# A helical minibinder against a Vibrio AraC family regulator

A tryptophan on a target helix sat in the middle of this binding site, among proline, leucine and glutamine side chains, with a second tryptophan on a loop to one side. The target was an AraC family transcriptional regulator from an unclassified Vibrio, and the binder was a 68-residue minibinder.

Target sequence: METQLFKPSALAYKRVTGPYGENYELPCEQLYQWSEEKGVADSQWIFVYRDDPQVTSPQDCRTDICLLVPDDTEITGIVSKAHFDGGRYAFIRKVINDKSEYPLMWQQLLREAGKQFEWDDDRTCVCFELYHSYDMETHIADVSFCIAVK

Starting binder: SRKSEETDRKLQRMLQIMMIALARASDDNPEASAAVRQALYDLIRELAGESKDPELRRRAERLMRILQ

Backbone model:
């Protein structure tokens, strides 16, 4: 199973509160436009799911739609700032054609990474989806499913 | 023990991640929900089978029952 080392960086994000998988279009467009204005449009996109649906009502679940930006990026306006710890991640990358594939890819990642690595729970982004591309009309996406490892 | 704590953290994280994945996939597809629960059940069973600690096996069994 492949691993990637991420550098520490700033995290520029929009938070969506509500059922997972819903209402991402406007925040993504806002974050994209912001990235063009700040000259960081080439930054990597990650989606971080903050809450456990077993103990958090759907309307309170938080998705952080994030860009991994240089530390010296001015983060102002409608975008929030946090820190990305970086470090080593195990991942599986796949072009997703249907949303029913997402749980299967997470299952495969967890199975393989659970066998091979000690997991690192001390990071601010323990797991995430890294989007290499996303087609807004077809919803086809090139995604890395990532979990922090030691 | 450290190995016991690591296994518990992995099991808890797996449950959380799979439930998030289920919530994202679930609109009108109960078959996808059942598939995700079965996949997580199988993964926990495999991890527990690799443990020599009886308490970890009991915890894994309890979590597998929650998924059924």
């Amino acid at each position: 199973m492949e691993t990637q080392l991420f550098k520490p960086s700033a995290l520029a994000y929009k938070r969506v509160t509500g059922p997972y998988g819903e209402n991402y279009e406007l925040p993504c467009e806002q974050l994209y436009q912001w990235s063009e204005e700040k000259g960081v449009a080439d930054s990597q996109w990650i989606f971080v799911y903050r809450d456990d649906p077993q103990v958090t009502s759907p309307q309170d679940c938080r998705t952080d739609i994030c860009l991994l930006v240089p530390d010296d990026t001015e983060i102002t306006g409608i975008v929030s700032k946090a820190h990305f710890d970086g470090g080593r991640y195990a991942f599986i990358r796949k072009v997703i054609n249907d949303k029913s594939e997402y749980p299967l890819m997470w299952q495969q990642l967890l199975r393989e990474a659970g066998k091979q690595f000690e997991w690192d729970d001390d990071r601010t982004c323990v797991c995430f989806e890294l989007y290499h591309s996303y087609d807004m009309e077809t919803h086809i996406a090139d995604v890395s499913f990532c979990i922090a490892v030691k | 023990s450290r190995k016991s704590e690591e296994t518990d953290r992995k099991l808890q994280r797996m449950l959380q991640i799979m439930m998030i994945a289920l919530a994202r996939a679930s609109d009108d597809n109960p078959e996808a929900s059942a598939a995700v629960r079965q996949a997580l059940y199988d993964l926990i069973r495999e991890l527990a089978g690799e443990s020599k600690d009886p308490e970890l096996r009991r915890r894994a069994e309890r979590l597998m029952r929650i998924l059924q």

All structures and binding outcomes here were computed, and none was measured.

The binder's first helix ran from the target's Trp119 loop, past Trp106, to Tyr49 and Glu129. Its second helix lay against the target's Pro103, Gln107 and Arg111. Each step altered the best design so far, the incumbent, and was compared with it. Substitutions always refer to the binder.

## The face around Trp106

The first step was Q16R/A21Q, both in the first helix. Binder Gln16 had rested against target Asp52, and Ala21 against target Pro103 and Trp106. Introducing the pair was predicted to raise binding, and this design became the incumbent. Arg16 stayed on Asp52 and added a hydrogen bond to the backbone of target Arg50, while Gln21 kept alanine's partners. Arginine's reach or glutamine's extra bulk may have helped, but neither substitution was tested alone.

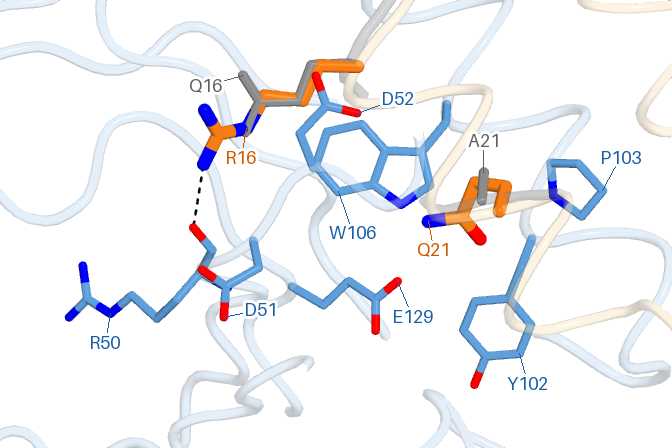
Q16R/A21Q, with old side chains in gray, new ones in orange, and target residues including Arg50, Asp52, Pro103 and Trp106 in blue. Each close-up shows one of several predicted models, with close polar atoms joined by dashes; the text follows the consensus of the predictions, so the two can differ.

Next, M18L replaced a first-helix methionine that touched target Pro103, Trp106, Gln107 and Leu110. As long as it was included, the binder was expected to underperform the incumbent, so methionine stayed. Leu18 met only Gln107 and Leu110. Leucine is hydrophobic too, but it is shorter and branched, and it probably could not span the same stretch of target helix.

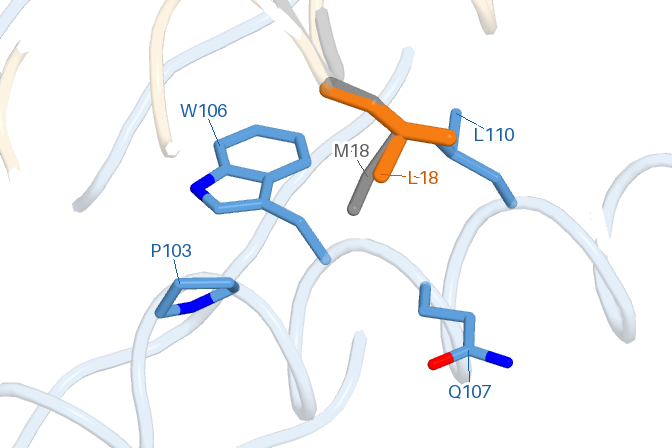
M18L beside target Pro103, Trp106, Gln107 and Leu110.

On the second helix, A39R changed an alanine that lay against target Gln107 and hydrogen-bonded to it through its own backbone. I'd call this a heavy loser for predicted binding, and it was discarded. The complex could not be modelled reliably, leaving no new contacts to inspect. A plausible reading was that binder and target came too close here to admit an arginine.

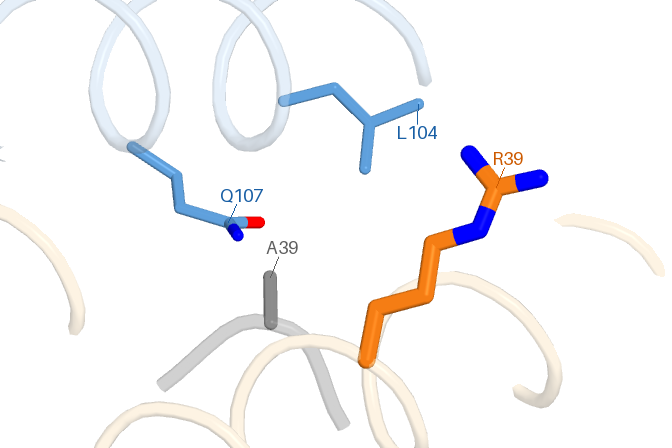
A39R with target Leu104 and Gln107.

M18Y returned to the methionine that stretched from target Pro103 and Trp106 to Gln107 and Leu110. Introducing tyrosine lowered computed binding, and the incumbent stood. Like leucine, Tyr18 kept Gln107 and Leu110 and gave up Pro103 and Trp106. A larger side chain had lost the same partners as a shorter one, which suggested that shape and flexibility mattered more than size.

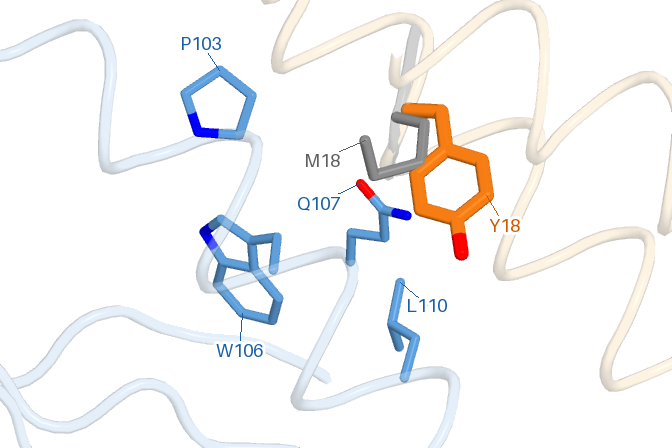
M18Y against target Pro103, Trp106, Gln107 and Leu110.

I17L swapped one isomer for another at a first-helix position touching target Trp106, Leu110 and Cys127. With leucine there, the binder was predicted to fall behind the incumbent, and isoleucine was retained. Leu17 still reached Leu110 and Cys127 but no longer met Trp106. Moving the branch one carbon outward apparently spoiled the fit against the tryptophan ring.

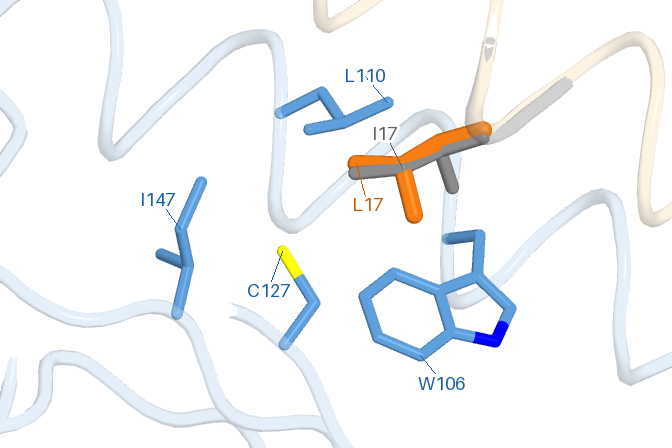
I17L among target Trp106, Leu110, Cys127 and Ile147.

## The Trp119 loop and its neighbouring helix

K10Y lay near the start of the first helix, where Lys10 donated hydrogen bonds to the backbone of target Gly114 and Phe117 and leaned on Gly114 and Trp119. I'd count it a loser in the prediction, and it was dropped. Tyr10 settled on target Leu110 and Arg111 instead, bonding to the backbone of Arg111. The end of a helix exposes carbonyl oxygens that suit lysine's charged tip, and the new bond probably did not repay their loss.

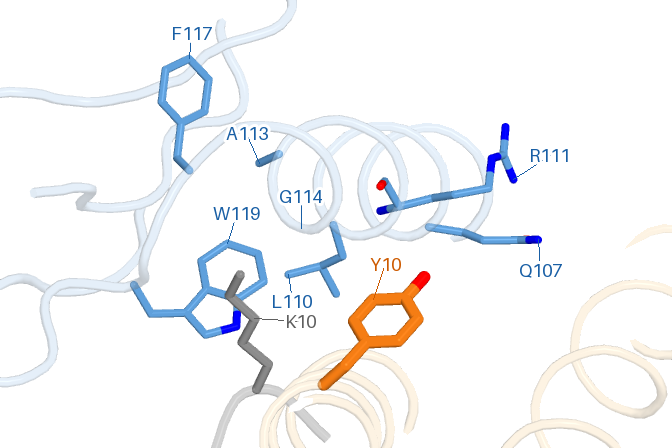
K10Y with target Leu110, Arg111, Gly114, Phe117 and Trp119.

One helical turn along, M14F replaced a methionine lying against target Leu110 and Trp119. Introducing phenylalanine was predicted to lower binding sharply, so Met14 remained. No trustworthy arrangement of the two proteins emerged. The rigid ring may have been unable to fit where a flexible chain could, though there were no contacts to confirm it.

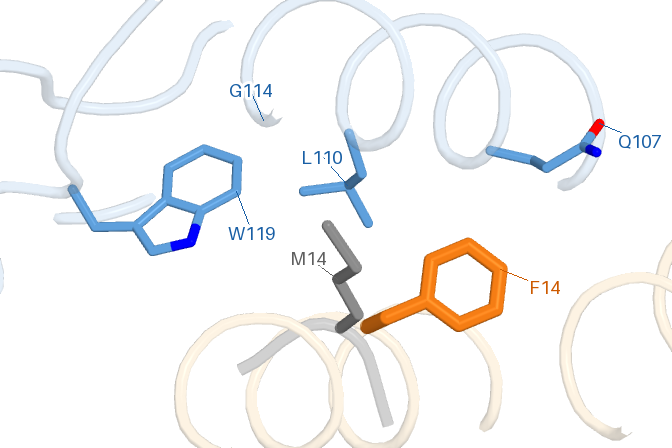
M14F near target Gln107, Leu110, Gly114 and Trp119.

K10M put an uncharged chain of similar length in place of the lysine that bonded to target Gly114 and Phe117. As long as the binder carried it, modelled binding trailed that of the incumbent, which was kept. Met10 still touched target Gly114 and Trp119 and added Arg111, but the backbone hydrogen bonds vanished. Since the packing survived, the missing amino group was the likeliest cause.

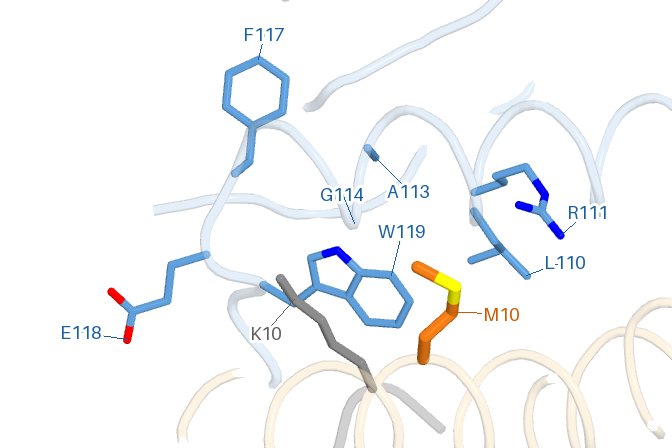
K10M alongside target Arg111, Gly114, Phe117 and Trp119.

M18F placed a plain aromatic ring where methionine contacted target Pro103, Trp106, Gln107 and Leu110. I'd call it a loser for computed binding, and it was set aside. Phe18 lost Pro103 and Trp106, just as leucine and tyrosine had. Tyrosine's hydroxyl was therefore unlikely to have been the main trouble, and an unbranched, flexible chain seemed to follow this surface best.

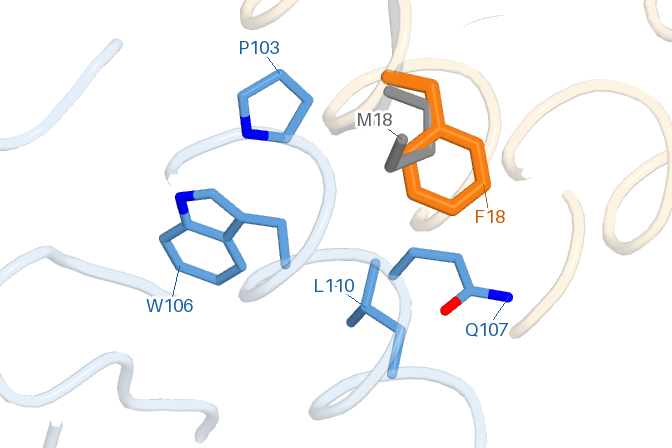
M18F facing target Pro103, Trp106, Gln107 and Leu110.

K10R/E46Y altered both helices. Binder Lys10 held the backbone of target Gly114 and Phe117, while Glu46 formed salt bridges with target Arg111 and Lys115. Introducing the pair reduced predicted binding, and neither was carried forward. Arg10 lay against Gly114 and Trp119 of the target without lysine's hydrogen bonds, and Tyr46 touched Arg111 and Lys115 with no charge to pair with them. Either loss could have been responsible, but a positive charge at position 10 had not been enough to preserve the bonds.

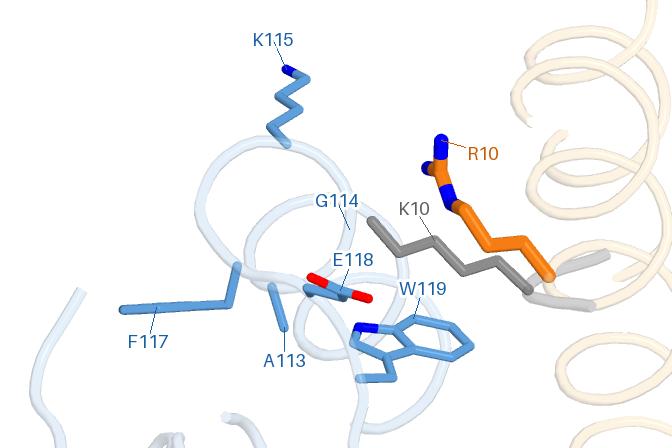
K10R with target Gly114, Lys115, Phe117 and Trp119.

K10F then exchanged the same lysine, with its hold on target Gly114, Phe117 and Trp119, for a nonpolar ring. With it included, the binder was expected to underperform, and the incumbent remained. Phe10 shifted to target Leu110 and Arg111, much as tyrosine had. Packing on the helix again seemed a poor trade for hydrogen bonds at its end.

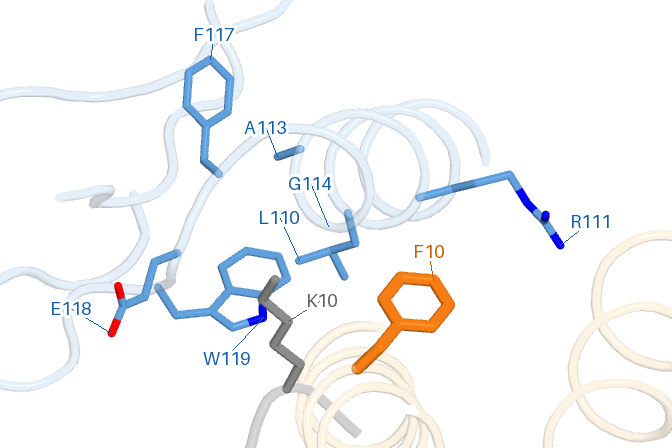
K10F near target Leu110, Arg111, Gly114, Phe117 and Trp119.

## The binder's second helix and the Glu129 patch

G49D changed a second-helix glycine that had no lasting contact with the target. I'd call it a winner for predicted binding, and it joined Q16R/A21Q in the incumbent. Binder Asp49 made no lasting contact either, so the interface did not explain the gain. Glycine is a poor helix former, and replacing it may have steadied the binder's own fold.

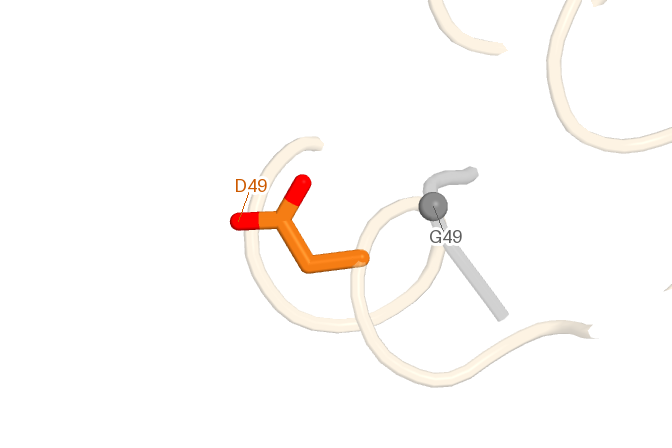
G49D on the binder, with no target residue near enough to be drawn.

R24K sat at the far end of the first helix. Arg24 touched target Tyr20 and Tyr49, hydrogen-bonded to Tyr49 and formed a salt bridge with target Glu129. Introducing lysine was predicted to raise binding, and the substitution was carried forward. Lys24 preserved the hydrogen bond and salt bridge while resting against target Tyr20 and Gly21. Its compact amino group may have fitted this corner more easily than arginine's broad guanidinium group.

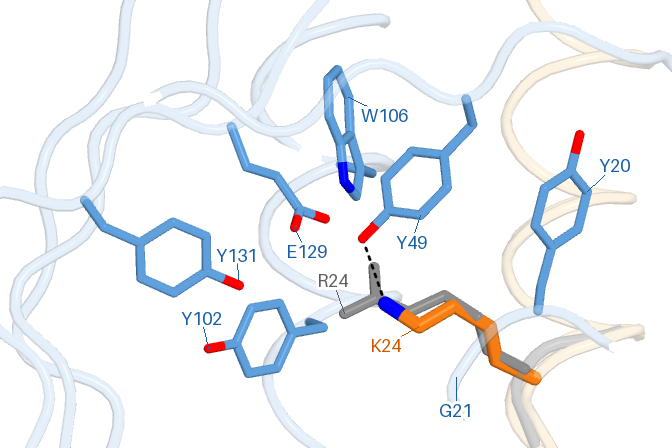
R24K among target Tyr20, Gly21, Tyr49 and Glu129.

Q21E placed a negative charge on the first-helix residue lying against target Pro103 and Trp106. As long as it was present, the binder was expected to fall far short of the incumbent, so glutamine stayed. Glu21 kept both partners and even gained a hydrogen bond to Trp106, but it sat close to target Glu129. Because glutamine and glutamate are nearly the same shape, charge repulsion was the likely culprit, perhaps along with the cost of shielding a carboxylate from water.

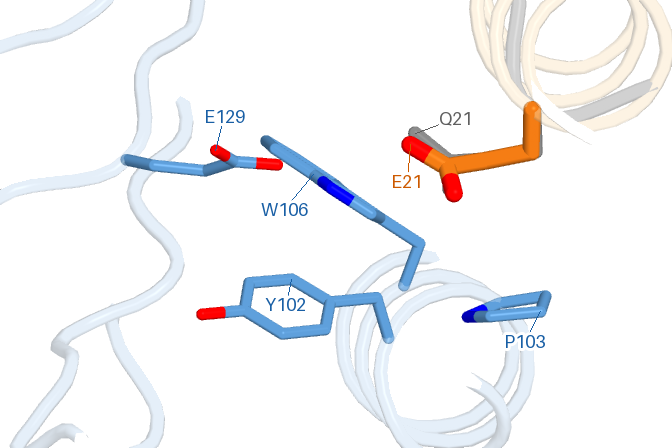
Q21E beside target Tyr102, Pro103, Trp106 and Glu129.

L40T replaced a second-helix leucine that did not consistently touch the target. I'd rate it a loser for modelled binding, and it was not kept. Thr40 also stayed clear of the target, so the contacts gave no explanation. Threonine is smaller, more polar and less suited to helices, and it may have loosened the binder's internal packing.

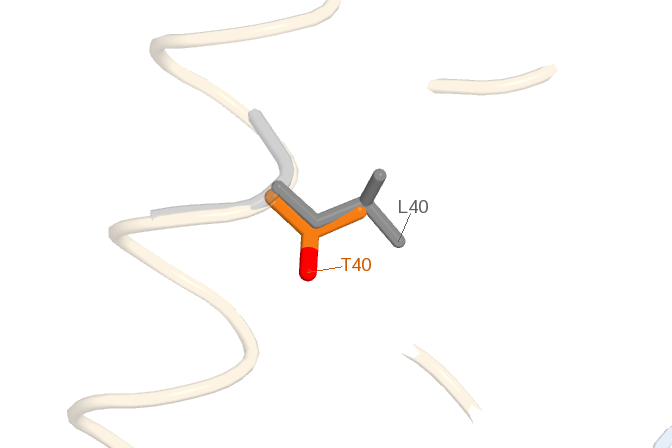
L40T on the binder, with no target residue close enough to show.

## The two ends of the first helix

K10T shortened the side chain that bonded to the backbone of target Gly114 and Phe117 and lay along Trp119. Introducing threonine cut predicted binding steeply, and lysine was retained. Thr10 only grazed target Leu110, Arg111, Gly114 and Trp119, and binder Met14 lost its contact with Trp119. Every replacement for Lys10 had forfeited its hydrogen bonds to Gly114 and Phe117, and threonine probably suffered most because it offered almost no packing in return.

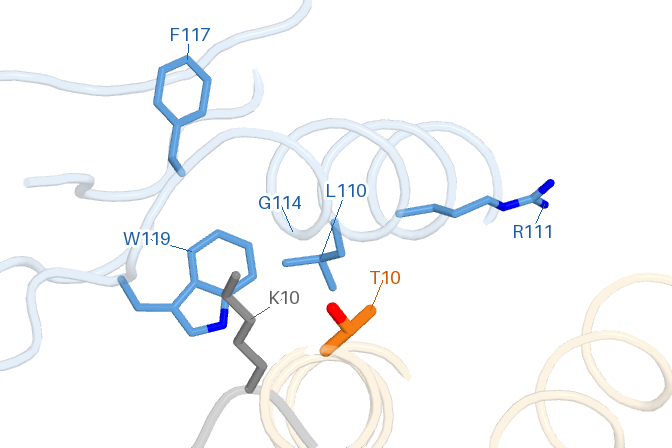
K10T with target Leu110, Arg111, Gly114, Phe117 and Trp119.

I20T/A25Y combined a first-helix substitution with one in the following loop. Binder Ile20 touched target Tyr20, Tyr49 and Pro53, whereas Ala25 had no regular partner in the incumbent. With both included, the binder was predicted to underperform, and the pair was rejected. Thr20 kept the target tyrosines but lost Pro53, and Tyr25 reached target Lys99 and Tyr102. Either the reduced hydrophobic contact or the added bulk might have been to blame.

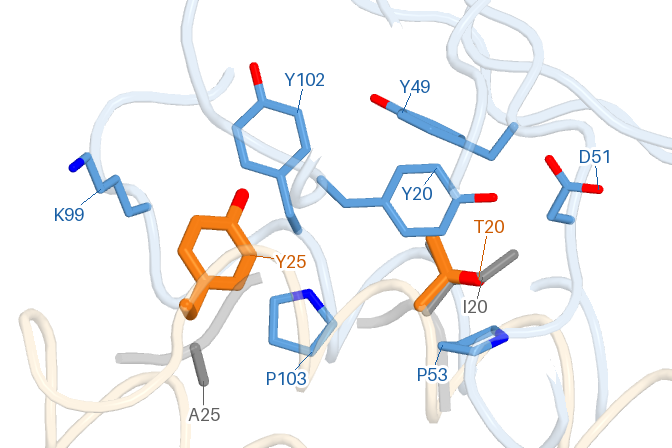
I20T/A25Y with target Tyr20, Tyr49, Pro53, Lys99 and Tyr102.

A25Y was then made alone, at the same loop alanine with no steady partner. I'd call it a heavy loser for predicted binding, and the incumbent held. Tyr25 now hydrogen-bonded to the backbone of target Lys99 and lay against Lys99 and Pro103, contacts that did not account for the drop. The ring may have been awkward to house in this loop. Its different placement and milder penalty alongside I20T suggested that the cost depended on its neighbours.

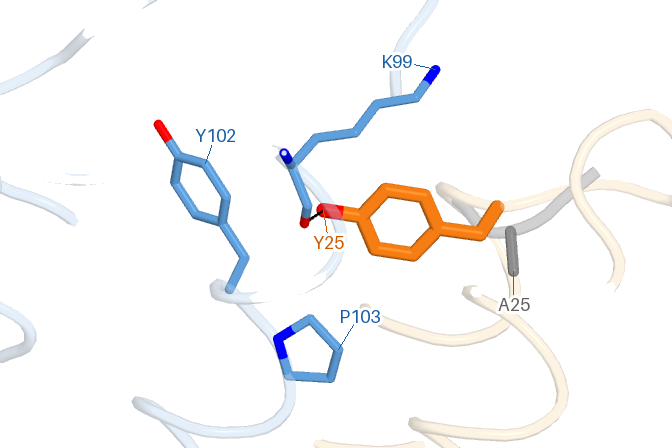
A25Y next to target Lys99, Tyr102 and Pro103.

## The whole interface

The best design overall carried Q16R/A21Q/R24K/G49D. It was predicted to bind far better than the starting design, and its interface was modelled with confidence.

Final binder: SRKSEETDRKLQRMLRIMMIQLAKASDDNPEASAAVRQALYDLIRELADESKDPELRRRAERLMRILQ

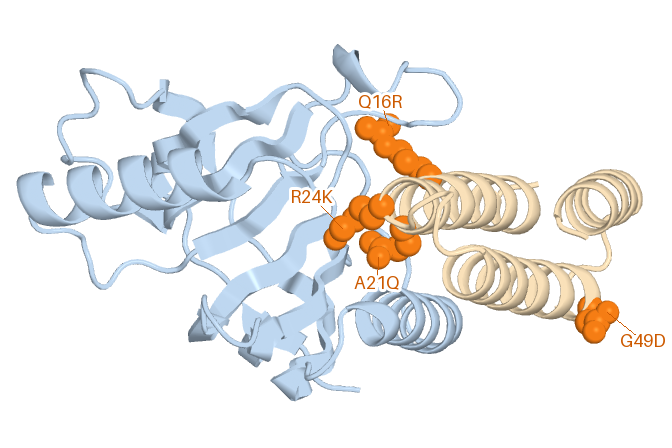
The final complex, with the target in pale blue, the binder in pale orange and the side chains that differ from the start as orange spheres.

The predictions favored a closely fitted hydrophobic stripe along the binder's first helix. It placed Met14 on target Leu110 and Trp119, Ile17 on target Trp106, Leu110 and Cys127, and Met18 along the target helix from Pro103 to Leu110. Flexible methionine was preferred over the rings tried at positions 14 and 18, and leucine was a poorer fit at 17 and 18. Binder Ile20 extended the stripe to target Tyr20, Tyr49 and Pro53, although it was never changed alone.

Around that stripe, the predictions favored long polar side chains: lysine at position 10 for the backbone of target Gly114 and Phe117, lysine at 24 for target Tyr49 and Glu129, and arginine at 16 with glutamine at 21, whose benefit was seen only as a pair. On the second helix they favored a small alanine at 39 facing target Gln107, and the best design kept Glu46 paired with target Arg111. Away from the target, they preferred leucine at 40 and aspartate at 49.

The choices to avoid, judging by the largest predicted losses, were a short threonine at position 10, phenylalanine at 14, a negative charge at 21 near target Glu129, tyrosine at 25 and a bulky arginine at 39.